Designing a minibinder against a mycobacterial PD(D/E)XK endonuclease domain protein

A phenylalanine on a beta strand is the landmark of this site, with a valine, a leucine and a tyrosine nearby and a methionine on the adjoining loop. The surface belongs to a PD(D/E)XK endonuclease domain-containing protein from Mycobacteriaceae, and facing it is a helical minibinder of 63 residues.

Target sequence: MTSAFKRPKLSTQQVGAAGEHFVAAEIHRRGGYAVTFSGNMHDIDLLASDANHDRVISIQVKTKTAGTWQTSTKRGKKRRAPEAETKYWVLVDLGNEHPEFYVVPLWWMENDIHKAHSKYLADSGGHRVKNDASTHHAIPVSRIAQWKDQWDVLEILPKV

Starting binder sequence: MTDELKKRADTVAKKVDANPGADPIARKFADILKSDVDSGNNNPEKYRIIMAKLKRQLEKAKK

The structures and the effect of each mutation are inferred from a model's predictions, not measured.

That phenylalanine is target F37, and the binder meets it with two helices. From helix 2, I25, K28, F29 and I32 gather around target M41, with F29 and I32 also reaching F37. Helix 3 lays E45, K46, I49, I50 and K53 across the strands that carry target Y33, V35, F37, L47 and V56, while its R48 and R56 reach the target loop containing H53 and D54. Each variant is made from the best design so far, the baseline, and compared with it.

The first variant is R56K, in helix 3, where the binder's arginine donates a hydrogen bond to the backbone of target D54. Predicted affinity is essentially unchanged, and the arginine stays. Lysine makes the same hydrogen bond, which suggests that one long, positively charged donor serves about as well as another here.

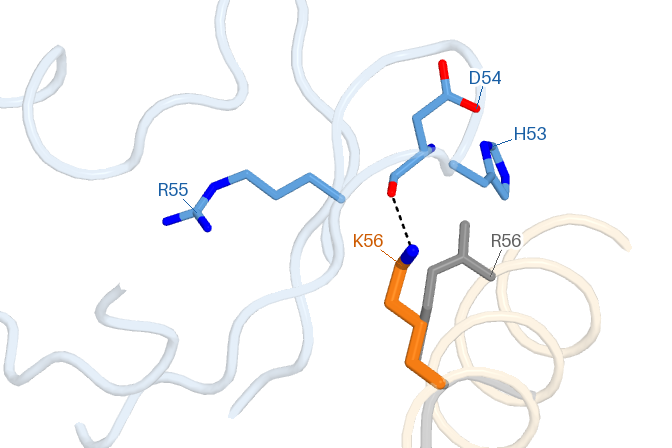
R56K beside target H53, D54 and R55, with the old side chain in gray, the new one in orange and target residues in blue. Each close-up shows one of several predicted models, with close polar atoms joined by dashes; some don't hold up in repeat predictions, and the text doesn't count them.

In helix 2, I25T replaces an isoleucine that rests against target M41 and I44. The mutation is expected to enhance affinity, and it enters the baseline. Threonine touches the same two residues, so the contacts alone do not explain the gain. It keeps the beta branch of isoleucine while being smaller and more polar, which may suit a position beside a partly exposed loop.

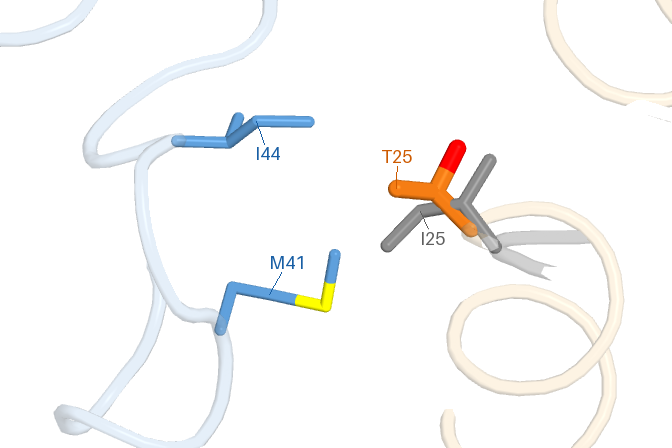
I25T with target M41 and I44.

T25L changes that position again, exchanging the threonine next to target M41 and I44 for leucine. This is a poorer predicted binder, so T25 is kept. Leucine still reaches both loop residues, but over on helix 3, binder K46 loses its contact with target F37. Since threonine is preferred to both isoleucine and leucine, a plausible reading is that a larger hydrophobic side chain here makes the binder sit less comfortably.

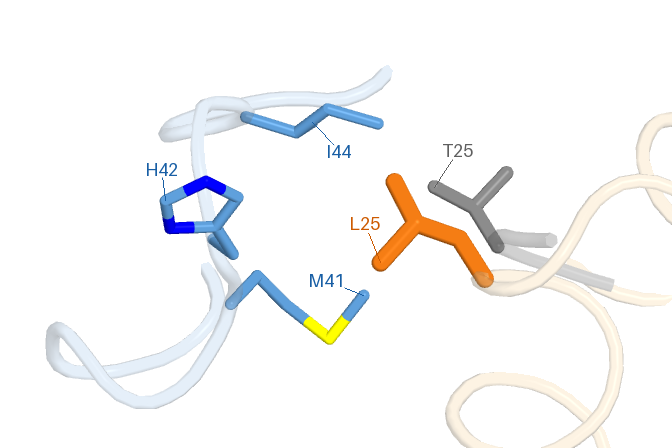
T25L near target M41, H42 and I44.

K46I alters the helix 3 lysine that lies across target V35 and F37. Predicted affinity falls sharply, and the mutation is dropped. The model cannot place this binder on the target with confidence, so there are no new contacts to interpret. Lysine has a long, flexible hydrocarbon stem beneath its charge, and the shorter, branched isoleucine may be unable to follow the same path over these residues.

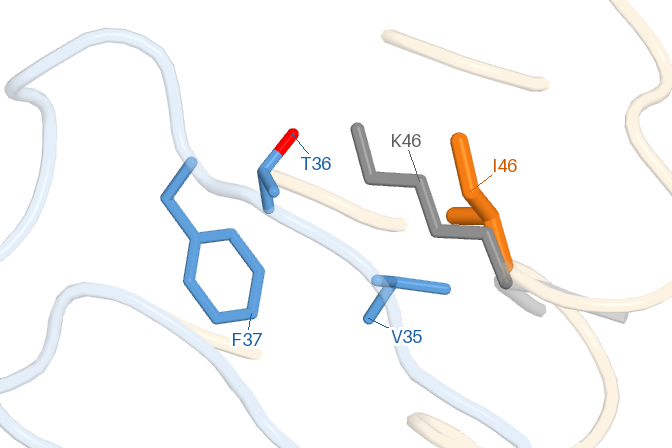
K46I with target V35, T36 and F37.

With K46S, the same lysine over target V35 and F37 becomes a small polar residue. By the model, this variant is far less likely to bind, and the baseline keeps K46. Serine touches V35 but not F37, and binder I32 also comes away from target M41. As a hydrophobic and a polar replacement both fare badly, the common problem is probably lost reach, though the missing charge could also matter.

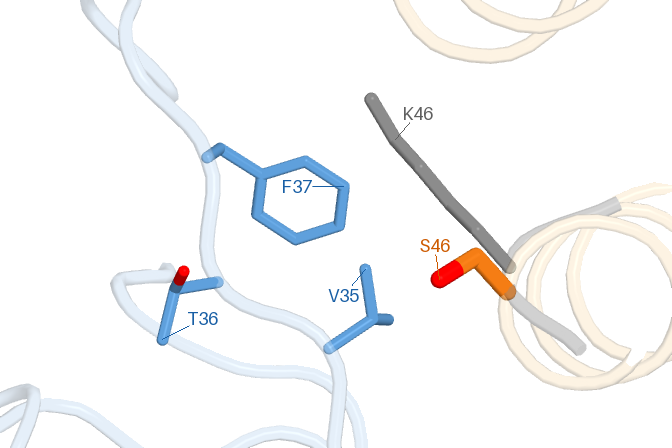
K46S beside target V35, T36 and F37.

One helical turn along, I49V removes a single carbon from an isoleucine nestled among target Y33, V35, L47 and H53. The variant underperforms severely in silico and is set aside. No reliable arrangement of the complex emerges. I49 sits in the middle of the hydrophobic patch, so the likely explanation is that valine leaves unfilled a space on which the surrounding packing depends.

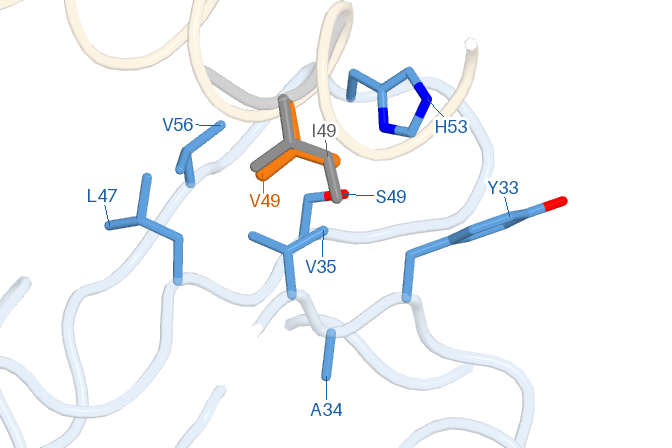
I49V among target Y33, V35, L47, H53 and their neighbours.

R48K swaps one positive side chain for another where the binder's arginine leans on target H53. The two designs are about equally likely to bind, by the model, and R48 remains. Lysine also lies against the histidine, apparently an adequate substitute. Binder K46 loses its contact with target F37 here at no evident cost, a caution against explaining the results at position 46 by that contact alone.

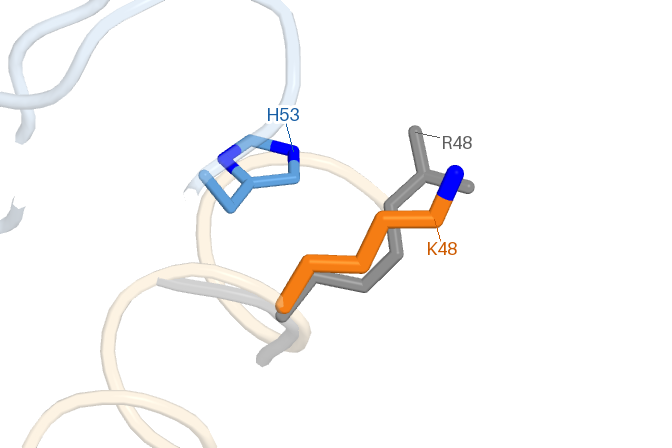
R48K next to target H53.

R56I returns to the arginine near the end of helix 3, which in the current baseline hydrogen bonds to the backbone of target H53 and D54. Predicted affinity rises, and the baseline now carries I25T+R56I. Isoleucine gives up those hydrogen bonds and settles against target V56. Exposed hydrogen bonds compete with water and often contribute little, so a compact hydrophobic contact may be the better bargain. Shedding a flexible, positively charged side chain, which the earlier lysine did not accomplish, may also help.

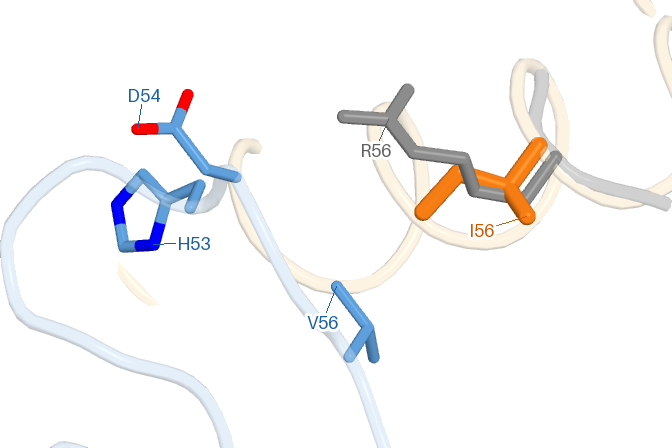
R56I with target H53, D54 and V56.

D23E lengthens an aspartate in the binder loop before helix 2, where it only grazes target K87. The mutation is expected to leave affinity much as it is, and it is not adopted. Glutamate makes no persistent contact with the target, so the added length apparently does not secure a charge pair in this variant.

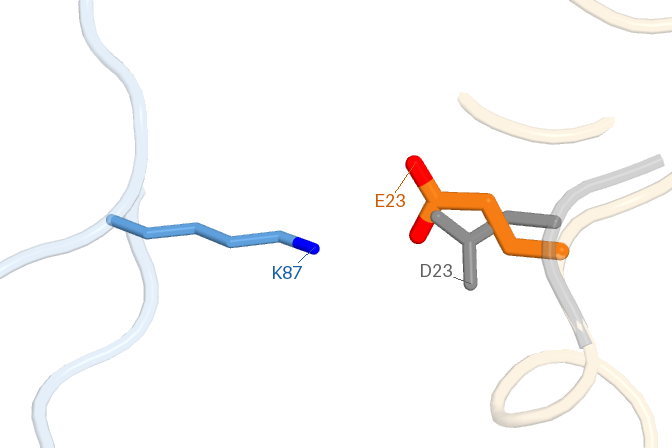
D23E and target K87.

Near the binder's C terminus, K60Q neutralizes a lysine that has no regular partner on the target. In silico it performs on a par with the baseline, which keeps K60. Glutamine finds no partner either, as might be expected for a position beyond the edge of the interface.

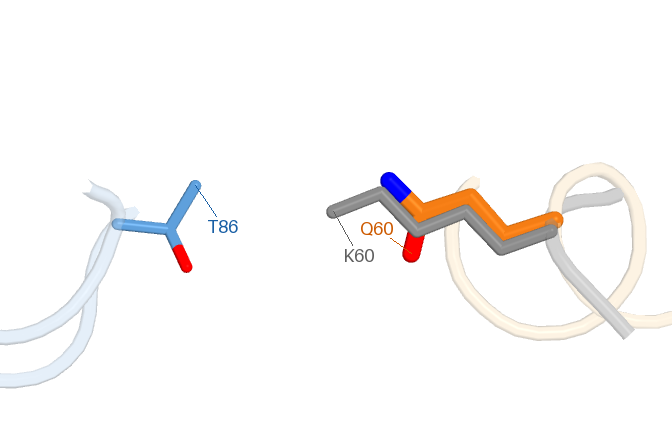
K60Q with target T86.

T11A lies in helix 1, at a threonine that does not engage the target. The result is neither a better nor a poorer predicted binder, and T11 stays. Alanine likewise remains clear of the target. It generally favors helices more than threonine does, but any such benefit is not apparent in the predicted interaction.

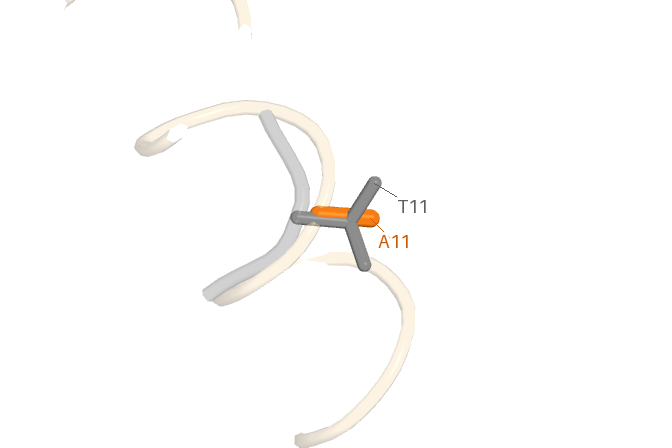
T11A, with no target residue close enough to be drawn.

Back in helix 3, K53L replaces a lysine that runs alongside target L47 and V56. Predicted affinity holds about level, leaving the baseline as it is. Leucine contacts the same pair, which suggests that this position works through its hydrocarbon and that the positive charge is dispensable.

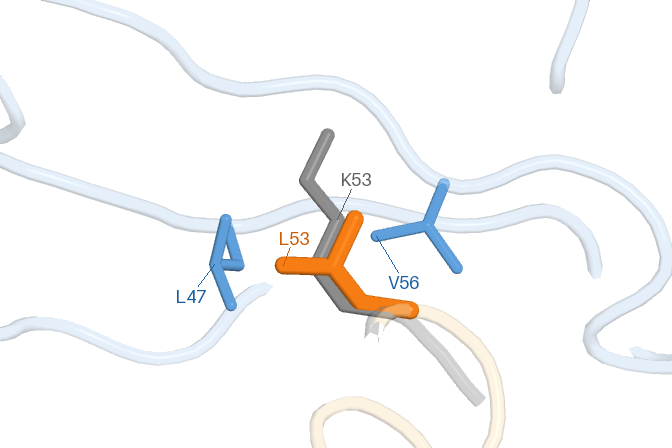
K53L against target L47 and V56.

R48Q+I49M+K60F changes three residues of helix 3 together. In the baseline, R48 lies against target H53, I49 contacts target Y33, V35 and L47, and K60 has no lasting contact. The combination is expected to reduce affinity greatly, and none of it is carried forward. Q48 only brushes H53, and F60 stays off the target. M49 keeps the isoleucine's partners and extends to target A48, S49 and V56, while binder I56 loses its hold on that valine and binder D23 gains a salt bridge to target K87.

A wider spread of contacts evidently need not mean a better fit. Given the sensitivity to I49V, methionine is the natural suspect, perhaps too long and flexible for the space, but its effect cannot be separated from those of the other two mutations.

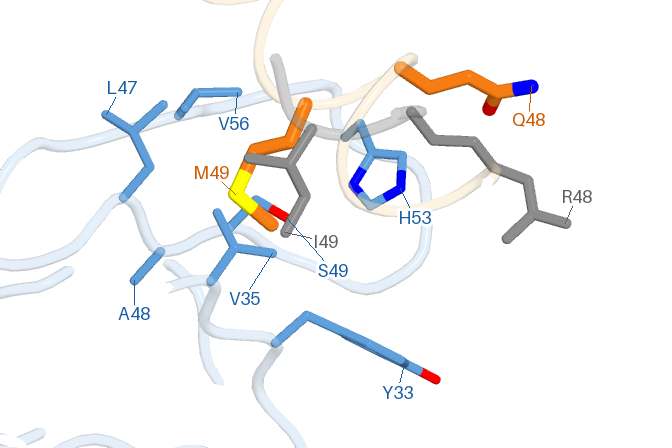
I49M and R48Q with target Y33, V35, L47, A48, S49, H53 and V56.

F29H substitutes histidine for the helix 2 phenylalanine that sits among target F37, M41 and L47. It is a much poorer predicted binder, and F29 is retained. Histidine keeps only the L47 contact, and binder T25 parts from target M41. The smaller, polar ring probably cannot bridge the strand residues and the loop methionine, and burying its nitrogens among hydrophobic side chains would carry a penalty.

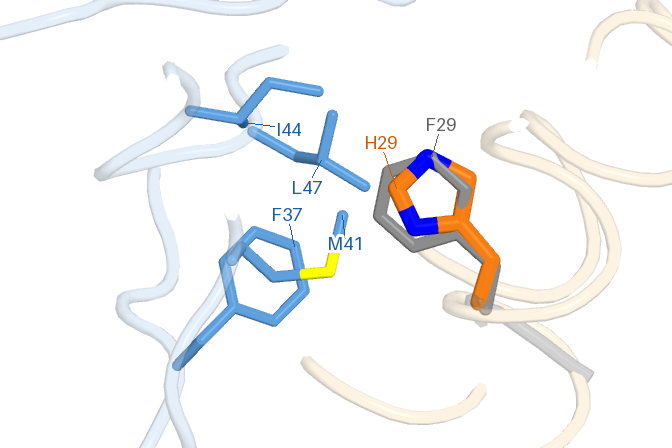
F29H among target F37, M41, I44 and L47.

R48K+I49V+I50V makes conservative changes at three consecutive binder positions. Beforehand, R48 touches target H53, I49 covers target Y33, V35 and L47, and I50 meets target F37. Predicted affinity falls steeply, so the baseline stands. The model offers no trustworthy placement for this binder. On an earlier baseline, I49V alone had the same effect and R48K was neutral, so I49V could well account for the loss. What I50V does by itself remains unknown.

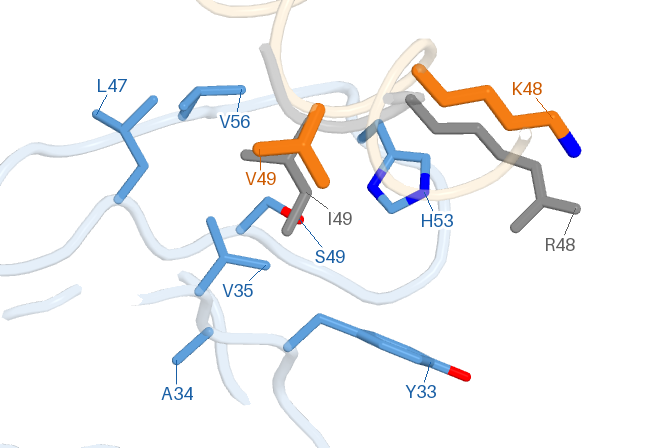
I49V and R48K, laid onto the earlier design's pose, with target Y33, V35, L47, H53 and nearby residues.

D23E+K28Q+I56Q is spread around the rim of the interface, where binder D23 is in marginal contact with target K87, K28 rests on target M41, and I56 meets target V56. The variant roughly matches the baseline in silico and is not taken up. E23 now forms a salt bridge with K87. Q28 keeps the M41 contact and adds a hydrogen bond to the backbone of target N40, Q56 hydrogen bonds to the backbone of target V56, and binder E45 gains packing against target H53.

These exposed polar interactions may do little more than repay the cost of displacing water, or gains and losses may cancel. The result also leaves open whether binder position 56 needs to be hydrophobic or simply does better uncharged.

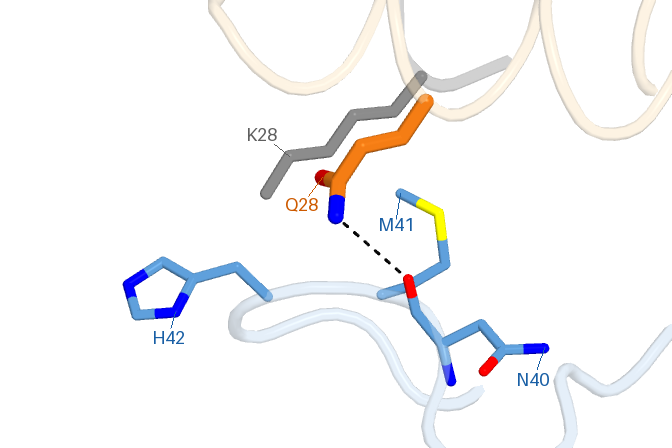
K28Q beside target N40, M41 and H42.

P24D+E45L+K53F combines a mutation at the start of helix 2 with two in helix 3. P24 has no stable contact with the target, E45 lies against target Y33 and hydrogen bonds to target H53, and K53 touches target L47 and V56. This variant outperforms the baseline in silico and takes its place. D24 remains off the target, L45 covers target Y33 and V35, and F53 keeps both of the lysine's partners. Binder R48 now supplies a hydrogen bond to H53, while T25 loses contact with target M41 and I32 with target F37.

Leucine and phenylalanine plausibly bury more of the hydrophobic strand surface, and aspartate is often favorable at the beginning of a helix. None of the three is tested alone, however, so the credit belongs to the set.

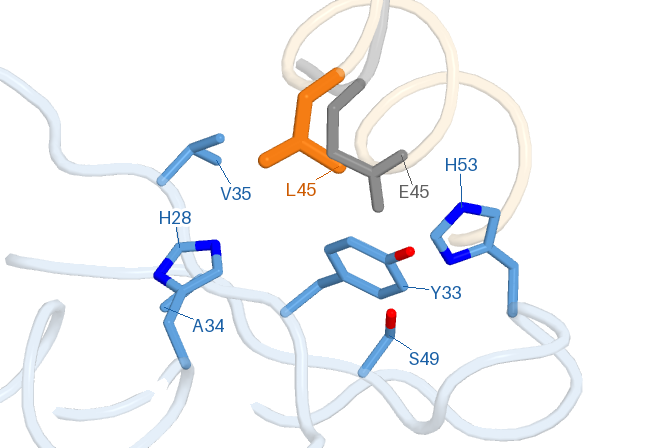
E45L with target H28, Y33, A34, V35, S49 and H53.

On this baseline, K46L puts leucine in place of the lysine spanning target V35 and F37. The model makes it less likely to bind, and the lysine is kept. Leucine touches only V35, and the packing around target F37 shifts, with binder I32 regaining contact and I50 losing it. Like isoleucine and serine, leucine is both shorter than lysine and uncharged, so either property could underlie the loss.

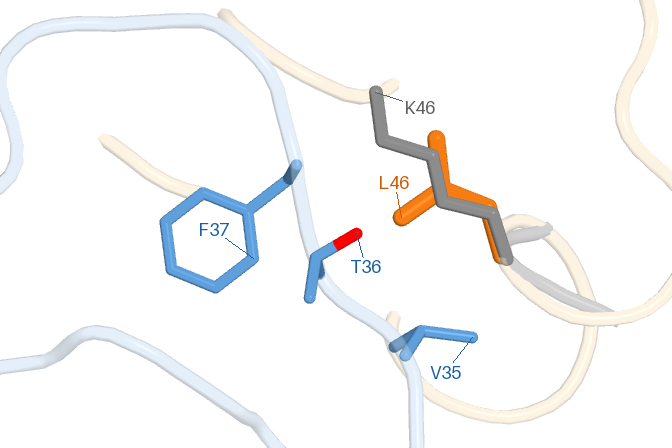
K46L near target V35, T36 and F37.

The best design of the run is therefore P24D+I25T+E45L+K53F+R56I. It is a far better predicted binder than the starting design, and its interface is modelled with confidence.

Final binder sequence: MTDELKKRADTVAKKVDANPGADDTARKFADILKSDVDSGNNNPLKYRIIMAFLKIQLEKAKK

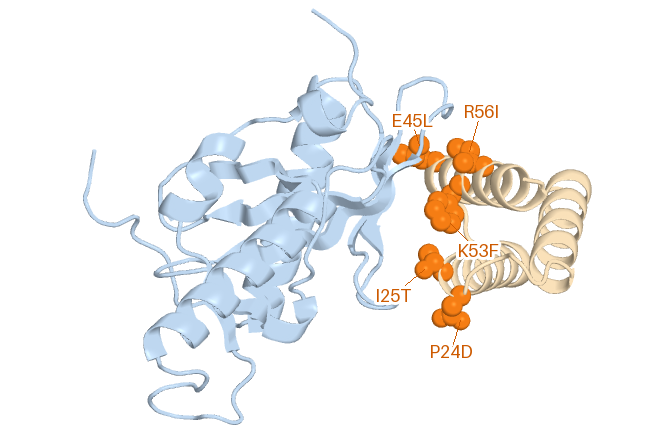
The whole final complex, with the target in pale blue, the binder in pale orange and the side chains that differ from the start as orange spheres.

What the predictions favor against this target is a closely fitted hydrophobic surface over its strands and the neighbouring M41 loop. At the centre, they favor phenylalanine at binder position 29, against target F37, M41, I44 and L47, and isoleucine at 49, against target Y33, A34, V35 and L47. Lysine at 46, across target V35 and F37, is preferred to every replacement tried. Binder I50 adds to the packing on F37, and K28 and I32 cover M41, although none of these three is tested individually.

Around that centre, the predictions favor a small threonine at binder position 25, even though it ends without a steady target contact, and isoleucine over a positive residue at 56. Leucine at 45 and phenylalanine at 53 are favored as a set with aspartate at 24, and either arginine or lysine at 48 serves against target H53. The single changes tried at binder positions 11, 23 and 60 make little difference, and extra polar contacts at the rim bring no clear predicted gain. The things to avoid, by the model, are a polar ring at 29, a bulkier aliphatic residue at 25, a shorter uncharged residue at 46, and valine, or possibly methionine, in place of the isoleucine at 49.